Side-chain replacements in a minibinder against GroES

The target was the co-chaperonin GroES from Actinomycetota.

Target sequence: MKLKPLFDNIVVKPAKAEEQTKSGLIIPDTAQEKPKQGEVIAVGDGRWDDEGEKRVPMDVKVGDKVIYKEWGKTSVKIDGEEYFIMSQGDVLAIIEQ

Starting minibinder sequence: SNMSFEEFKRELAELAKRSAEEVKTFELFLFRLRVLFKRAARSPRLSLEEKRRLIEKTIEYTRKYRKKFEDDISDEGFEIALKVFKNNLEKYLQ

Here is the predicted structure of the unmutated complex.
Amino acid sequence: MKLKPLFDNIVVKPAKAEEQTKSGLIIPDTAQEKPKQGEVIAVGDGRWDDEGEKRVPMDVKVGDKVIYKEWGKTSVKIDGEEYFIMSQGDVLAIIEQ
Amino acid sequence: SNMSFEEFKRELAELAKRSAEEVKTFELFLFRLRVLFKRAARSPRLSLEEKRRLIEKTIEYTRKYRKKFEDDISDEGFEIALKVFKNNLEKYLQ
Repeated sequence: MKLKPLFDNIVVKPAKAEEQTKSGLIIPDTAQEKPKQGEVIAVGDGRWDDEGEKRVPMDVKVGDKVIYKEWGKTSVKIDGEEYFIMSQGDVLAIIEQ
Repeated sequence: SNMSFEEFKRELAELAKRSAEEVKTFELFLFRLRVLFKRAARSPRLSLEEKRRLIEKTIEYTRKYRKKFEDDISDEGFEIALKVFKNNLEKYLQ
């Protein structure tokens, strides 16, 4: 099944927990929350402007590696694999390279 | 002016029925319902609980008119889109 997100939503394949901890820094057990990471596998056509006349272009594209907010995403399972759907506004950063 | 909960409920019912007849895509149907809910979410006349009840009514009407969009969105796509839509409406209350 292939998802086409509506509006400015994106579909993200989350990085596995092992990959998210590959920062290489070993720090004593501190209570620091780590941002979530993943790869964008689908993007919507963009939200409509206030008049409903044209799409606002997407800033996120398929293939981007992103850091995203812990809250506000929707979890879905497709063929046994977990994905998240979120607004591109919930992306905190695109990891370049 | 400031609409009451009952007035919003009535407008929602009328908007959903009209939109199901007028728009060609499920996305445009959701867009219209979201515009109405944004007005309700900003209303100083509605309590938080009344706003939550309007979300539930909005979801109810979206399901009521599901069959109108069978050619545009699959059952699986509909359920995913509805879950995302509900979460997005709830964000206006935060």

All structures and binding outcomes described here are computational predictions, and none has been measured.

The first trial, E27I, gave a far poorer predicted binder than the starting design, which remained the parent. Glu27, in the binder's second helix, had packed against target Leu6 and Phe7, hydrogen-bonded to the Phe7 backbone and formed a salt bridge with Arg55. The variant could not be placed reliably on the target. Isoleucine offers a nonpolar surface but neither polar interaction, which probably explains the loss.

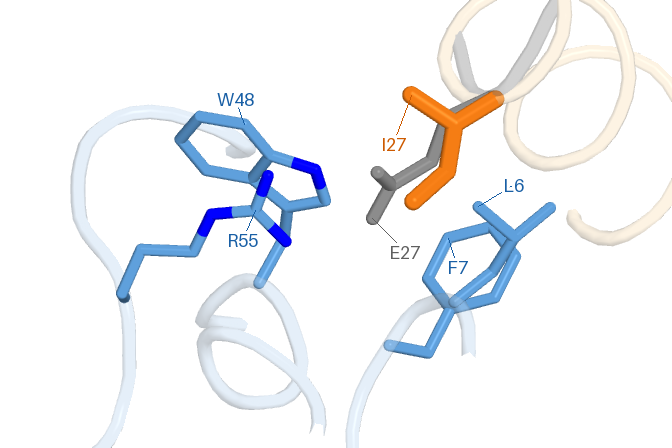
E27I laid onto the parent's pose near target Leu6, Phe7, Trp48 and Arg55, with the old side chain gray, the new one orange and target residues blue. These views use one predicted model apiece and draw its polar contacts as dashes; the text follows the consensus of the predictions, so the two can differ.

With E76V, the modelled interface was essentially unchanged, and the parent was kept. Both glutamate and valine at this site in the binder's fourth helix rested against target Met1, suggesting that the contact did not need a charge. Binder Glu27 gained a hydrogen bond to target Trp48, without evident benefit.

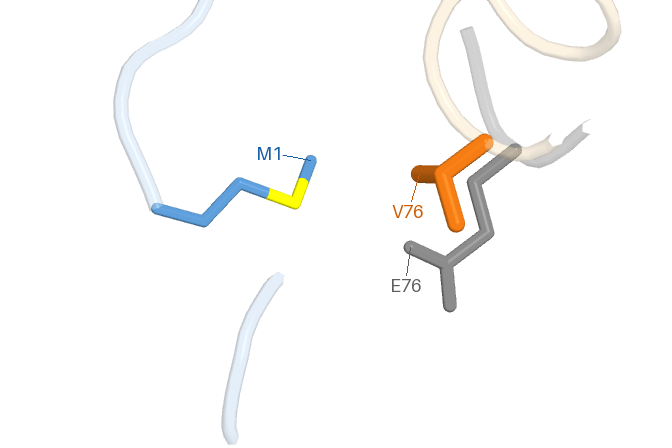
E76V beside target Met1.

The replacement A81K underperformed severely in silico and was discarded. Ala81, in the fourth helix, had only grazed target Leu6, and no dependable binding arrangement emerged with lysine. So slight a contact hardly accounts for the result, although a long, charged side chain may have been difficult to fit where a methyl group had sufficed.

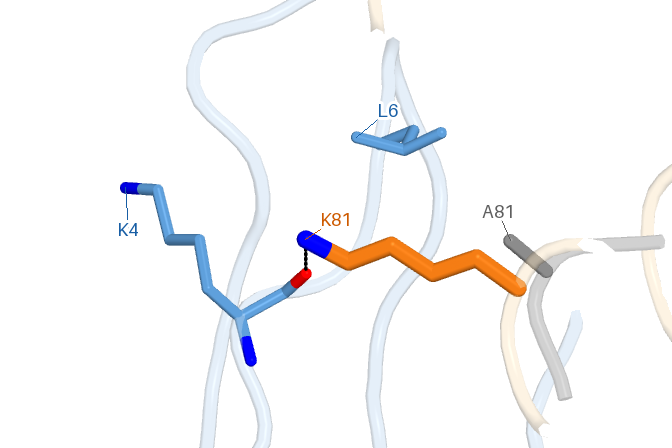
A81K with target Lys4 and Leu6.

F26I performed about as well as the parent in silico and was not adopted. Phenylalanine and isoleucine each made only marginal contact with target Leu6 from the second helix. At this edge of the interface, the aromatic ring appeared to offer no advantage over a branched hydrophobic side chain.

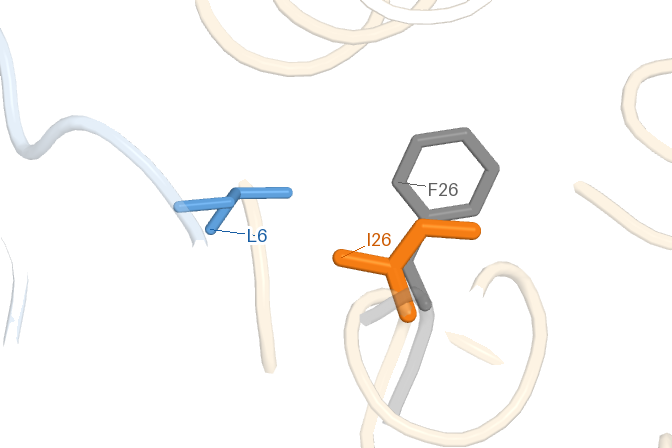
F26I beside target Leu6.

The next trial combined L30M, N87Y and K91E, and the modelled interface deteriorated sharply. In the parent, which was retained, Leu30 of the second helix lay against target Phe7. In the fourth helix, Asn87 hydrogen-bonded to target Thr74, while Lys91 touched Gly72, hydrogen-bonded to its backbone and paired with Asp90. The variant's position on the target was uncertain. Charge reversal near Asp90 was a plausible cause, but could not be separated from the other replacements.

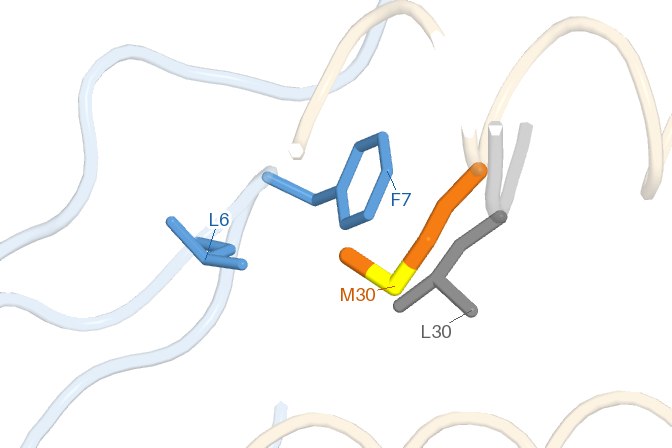
L30M with target Leu6 and Phe7.

E27R, I80V and V84I together produced a much poorer predicted binder, with no trustworthy docking geometry, and were rejected. Arginine put a positive charge where binder Glu27 had paired with target Arg55. The other replacements resized two hydrophobic residues of the fourth helix: Ile80, which had contacted target Val76, and Val84, which had contacted Thr74 and Ile85. Repulsion, altered packing or both could have been responsible.

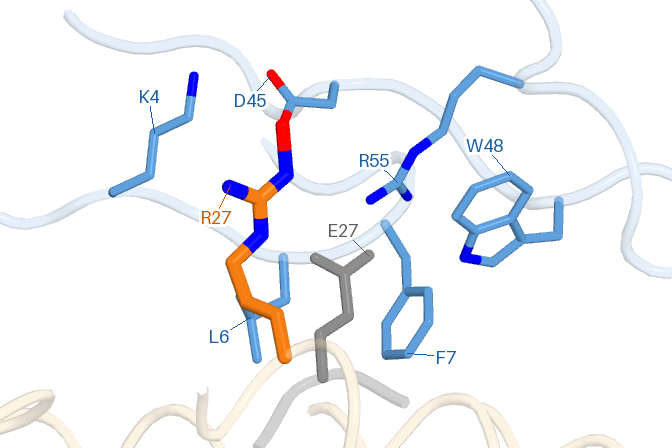
E27R among target Lys4, Leu6, Phe7, Asp45, Trp48 and Arg55.

I80Y, tested alone, also greatly underperformed the parent in silico and was dropped. Binder Ile80 had packed against Val76 on a target strand, whereas the tyrosine variant found no well-defined position. A site suited to a compact aliphatic group may have lacked room for a rigid ring and its hydroxyl.

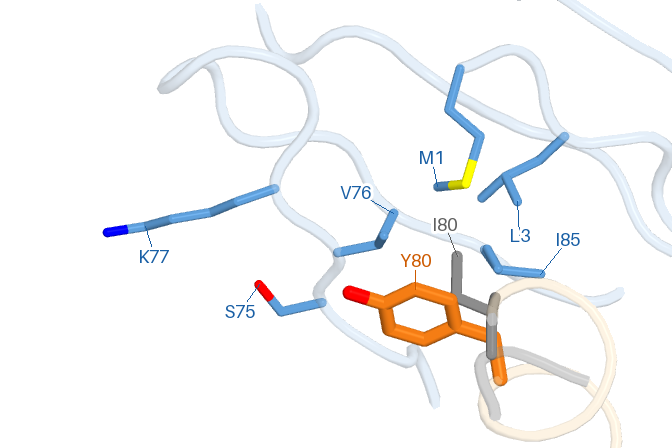
I80Y with target Met1, Leu3, Ser75, Val76, Lys77 and Ile85.

After E27Q, the modelled interface deteriorated drastically, so glutamate was retained. No reliable complex was obtained, even though glutamine is close to glutamate in size and can still form hydrogen bonds. It cannot form a salt bridge with target Arg55, however. Taken with the isoleucine result, this suggested that the negative charge itself mattered at binder position 27.

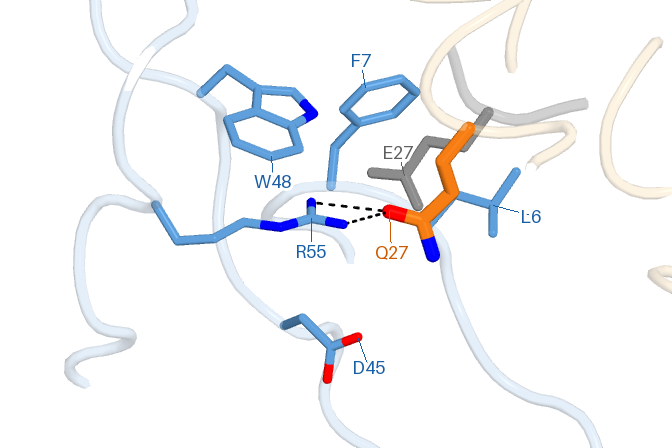
E27Q with target Leu6, Phe7, Asp45, Trp48 and Arg55.

The combination of F31H, R34L and K57L was a better predicted binder and became the parent. In the second helix, Phe31 had packed against target Phe7, Trp48 and Gly52. His31 kept the first two contacts, exchanged Gly52 for Asp50 and added a hydrogen bond to the Asp49 backbone. Leu34 gave up the contact that Arg34 had made with Phe7, while the unchanged binder Lys38 gained a salt bridge to Asp50. Position 57, in the third helix, had no persistent target contact before or after. A ring able both to pack and to hydrogen-bond plausibly suited this partly aromatic, partly acidic loop, but no replacement was tested separately.

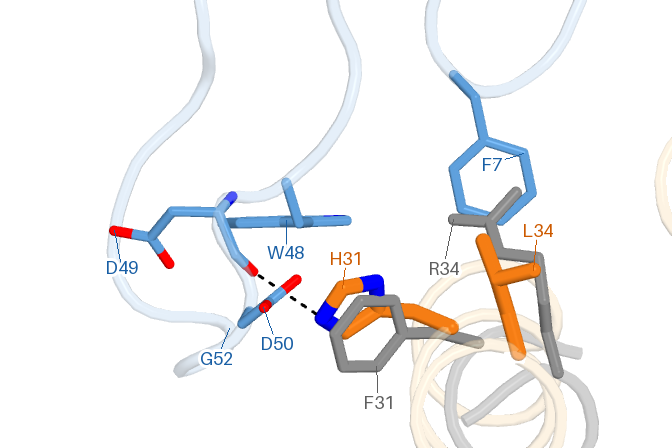
F31H and R34L with target Phe7, Trp48, Asp49, Asp50 and Gly52.

E27R, now introduced alone into the new parent, gave a far poorer predicted binder and was discarded. The model could not settle on a bound arrangement. Arginine removed the carboxylate that had engaged the target's Phe7 backbone and Arg55, and would probably repel the latter. This replacement alone might therefore have sufficed for the loss in the earlier combination containing it.

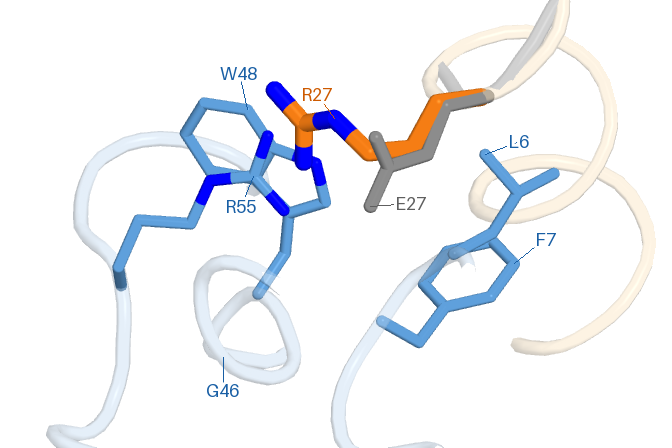
E27R laid onto the parent's pose near target Leu6, Phe7, Gly46, Trp48 and Arg55.

L30N caused a large deterioration of the modelled interface and was not kept. Like leucine, asparagine still touched target Phe7, so a lost contact did not explain the result. The likelier issue was chemistry, since a shorter, polar amide is a poor substitute for a hydrocarbon surface against an aromatic ring.

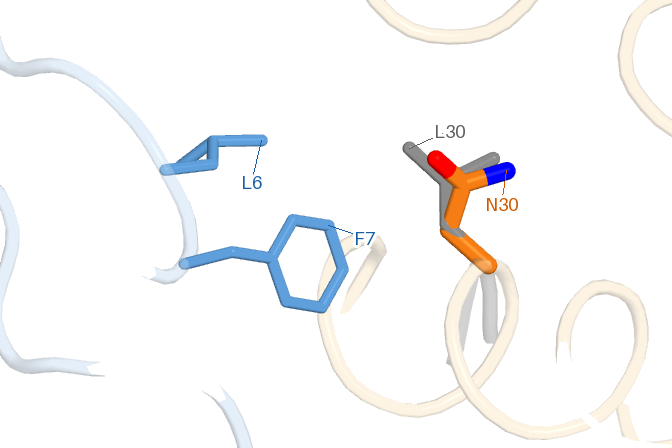
L30N beside target Leu6 and Phe7.

G77Q outperformed the parent in silico and was carried forward. Gly77, in the fourth helix, had made no lasting contact with the target, whereas glutamine reached the backbone of target Lys2 and formed a hydrogen bond. This added link to the target's amino-terminal segment probably contributed. Glutamine also favors helices more than glycine does and may have steadied the binder.

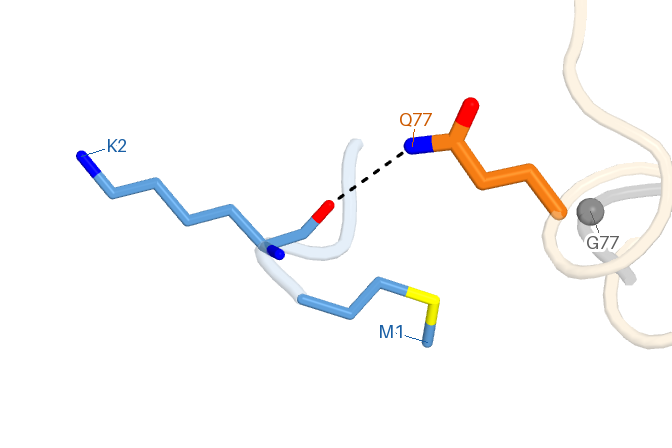
G77Q with target Met1 and Lys2.

A trial of I80N, V84L and N87D yielded a much poorer predicted binder, and the parent stood. These fourth-helix positions had supplied packing of Ile80 against target Leu3 and Val76, packing of Val84 against Thr74 and Ile85, and the hydrogen bond from Asn87 to Thr74. The variant had no credible placement. It brought polarity to one hydrophobic site, bulk to another and charge to a neutral contact, and any of these might have disturbed the fit.

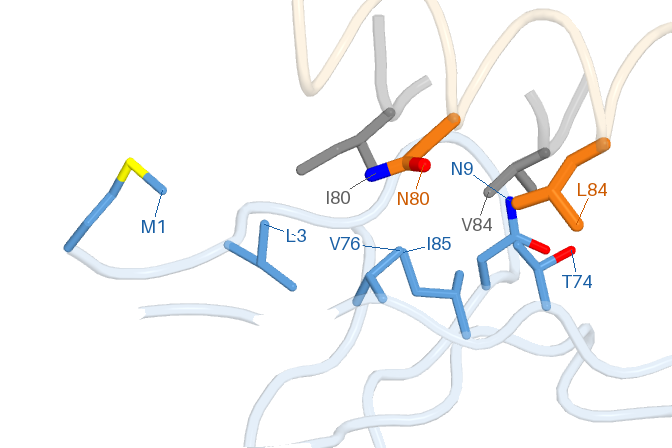
V84L and I80N with target Met1, Leu3, Asn9, Thr74, Val76 and Ile85.

With L28M, the modelled interface improved, and this variant became the parent. Leucine and methionine at this second-helix position both packed against target Trp48, so the gain involved no new partner. Methionine's flexible chain and polarizable sulfur may have fitted the indole ring more closely than the branched leucine did.

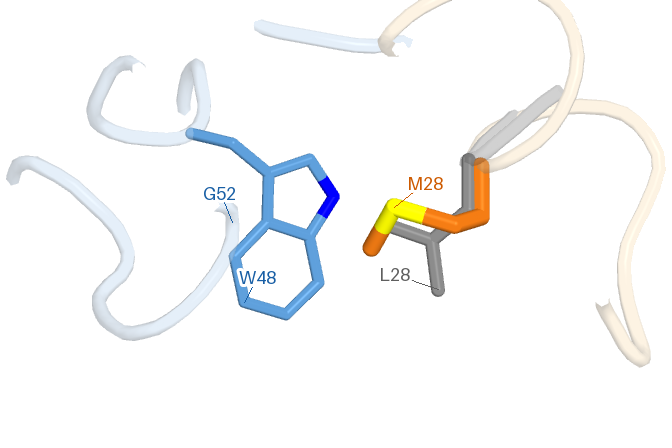
L28M beside target Trp48 and Gly52.

R45N, L46I and L57M together left predicted binding much as it was and were not adopted. Binder positions 45 and 46 lay in a loop, and position 57 in the third helix. None engaged the target consistently with either side chain, in keeping with the neutral outcome.

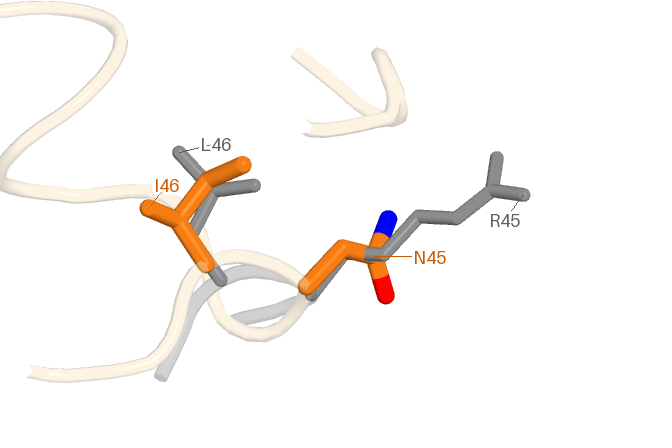
R45N and L46I, with no target residue close enough to be drawn.

The variant carrying E21R, L46I and F85Y matched the parent in silico without displacing it. These sites, in the binder's first helix, a loop and the fourth helix respectively, formed no stable target contacts before or after. Even a charge reversal was tolerated here, presumably because it lay away from the interface.

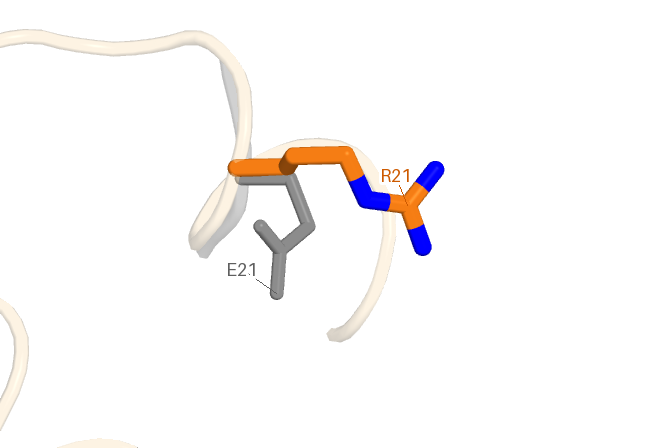
E21R, with no target residue near enough to be shown.

When E27I, K38P and E76D were combined, the modelled interface deteriorated severely, and all three were rejected. No convincing complex was found. The replacements removed the salt bridges from binder Glu27 to target Arg55 and from Lys38 to Asp50, and shortened the side chain touching Met1. Proline could also have distorted the second helix. E27I had already been damaging alone, so the effects of the others remained unknown. Although Glu27 lay near the like-charged target Asp45 in this parent, removing that possible repulsion brought no apparent relief.

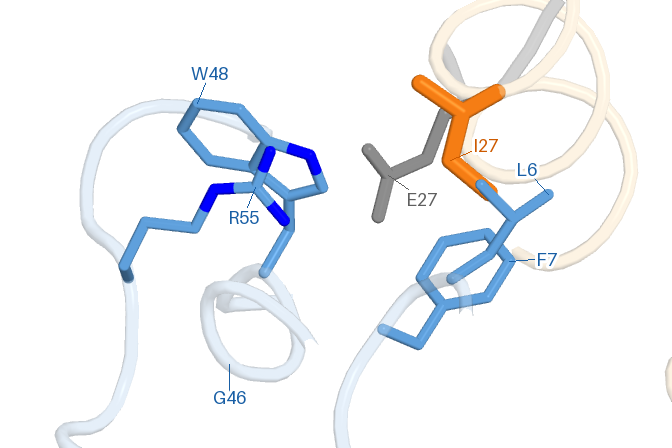
E27I laid onto the parent's pose near target Leu6, Phe7, Gly46, Trp48 and Arg55.

K91Y was a poorer predicted binder than the parent, which was kept. Binder Lys91, late in the fourth helix, had rested on target Gly72 and formed a salt bridge with Asp90. Tyrosine maintained neither contact. The site seemed to suit a flexible, positively charged side chain better than a neutral ring.

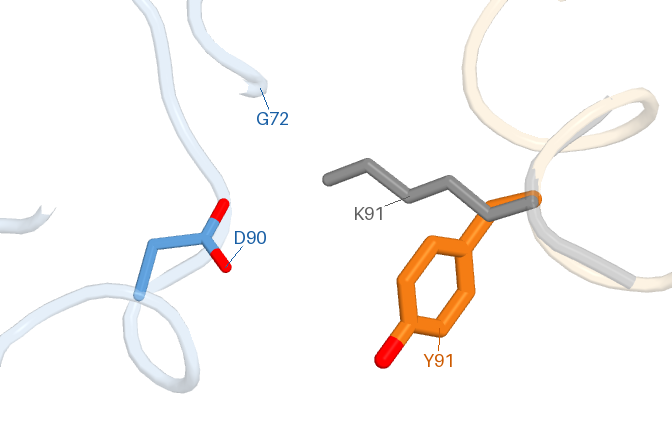
K91Y with target Gly72 and Asp90.

M28Q underperformed in silico and was likewise set aside. Binder Met28 had packed against target Trp48, but glutamine made no sustained contact with the target. Because the two side chains are similar in length, and leucine had also held this contact, hydrophobic character appeared to matter more than reach.

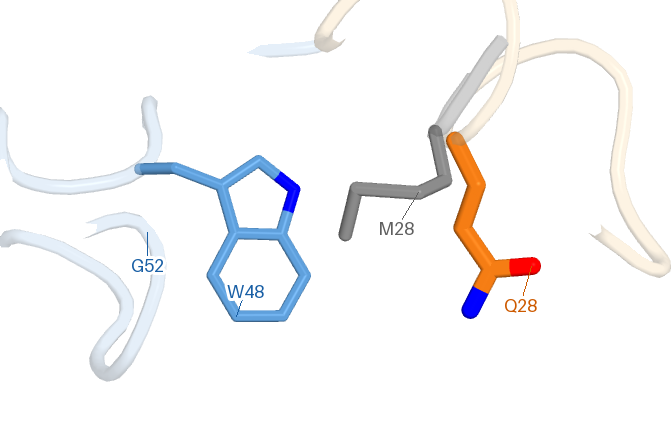
M28Q beside target Trp48 and Gly52.

The best design was therefore the parent established by L28M, which also carried F31H, R34L, K57L and G77Q. It was a far better predicted binder than the starting design, and its interface was modelled with confidence.

Final minibinder sequence: SNMSFEEFKRELAELAKRSAEEVKTFEMFLHRLLVLFKRAARSPRLSLEEKRRLIELTIEYTRKYRKKFEDDISDEQFEIALKVFKNNLEKYLQ

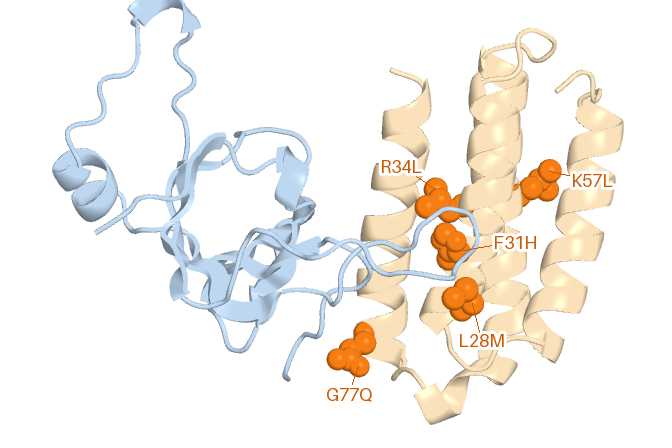
The whole final complex, with the target pale blue, the binder pale orange and side chains that differ from the start as orange spheres.

Overall, the predictions favored a binder that engaged GroES through two helices. On the second helix, the clearest preference was for glutamate at position 27, bonded to the target's Phe7 backbone and paired with Arg55; isoleucine, glutamine and arginine each carried a large predicted penalty. Around it, the models favored hydrophobic side chains against the target's aromatic residues, with Met28 on Trp48 and Leu30 on Phe7, and disfavored polar amides at both positions. Binder His31 and Lys38 complemented the loop bearing target Trp48, Asp49 and Asp50, although that arrangement was supported only by a combined replacement.

On the fourth helix, the predictions favored Gln77 reaching the target's Lys2 backbone, a compact aliphatic residue such as Ile80 against Val76, and a positive Lys91 opposite Asp90. Binder Val84 and Asn87, both contacting target Thr74, were changed only in combinations that lowered predicted binding, so their individual requirements remained uncertain. Positions 26 and 76, and the sites tested away from the interface, allowed more latitude. The changes to avoid, according to the models, were loss of charge at positions 27 and 91, polar replacements at 28 and 30, an aromatic ring at 80 and a long, charged side chain in place of Ala81.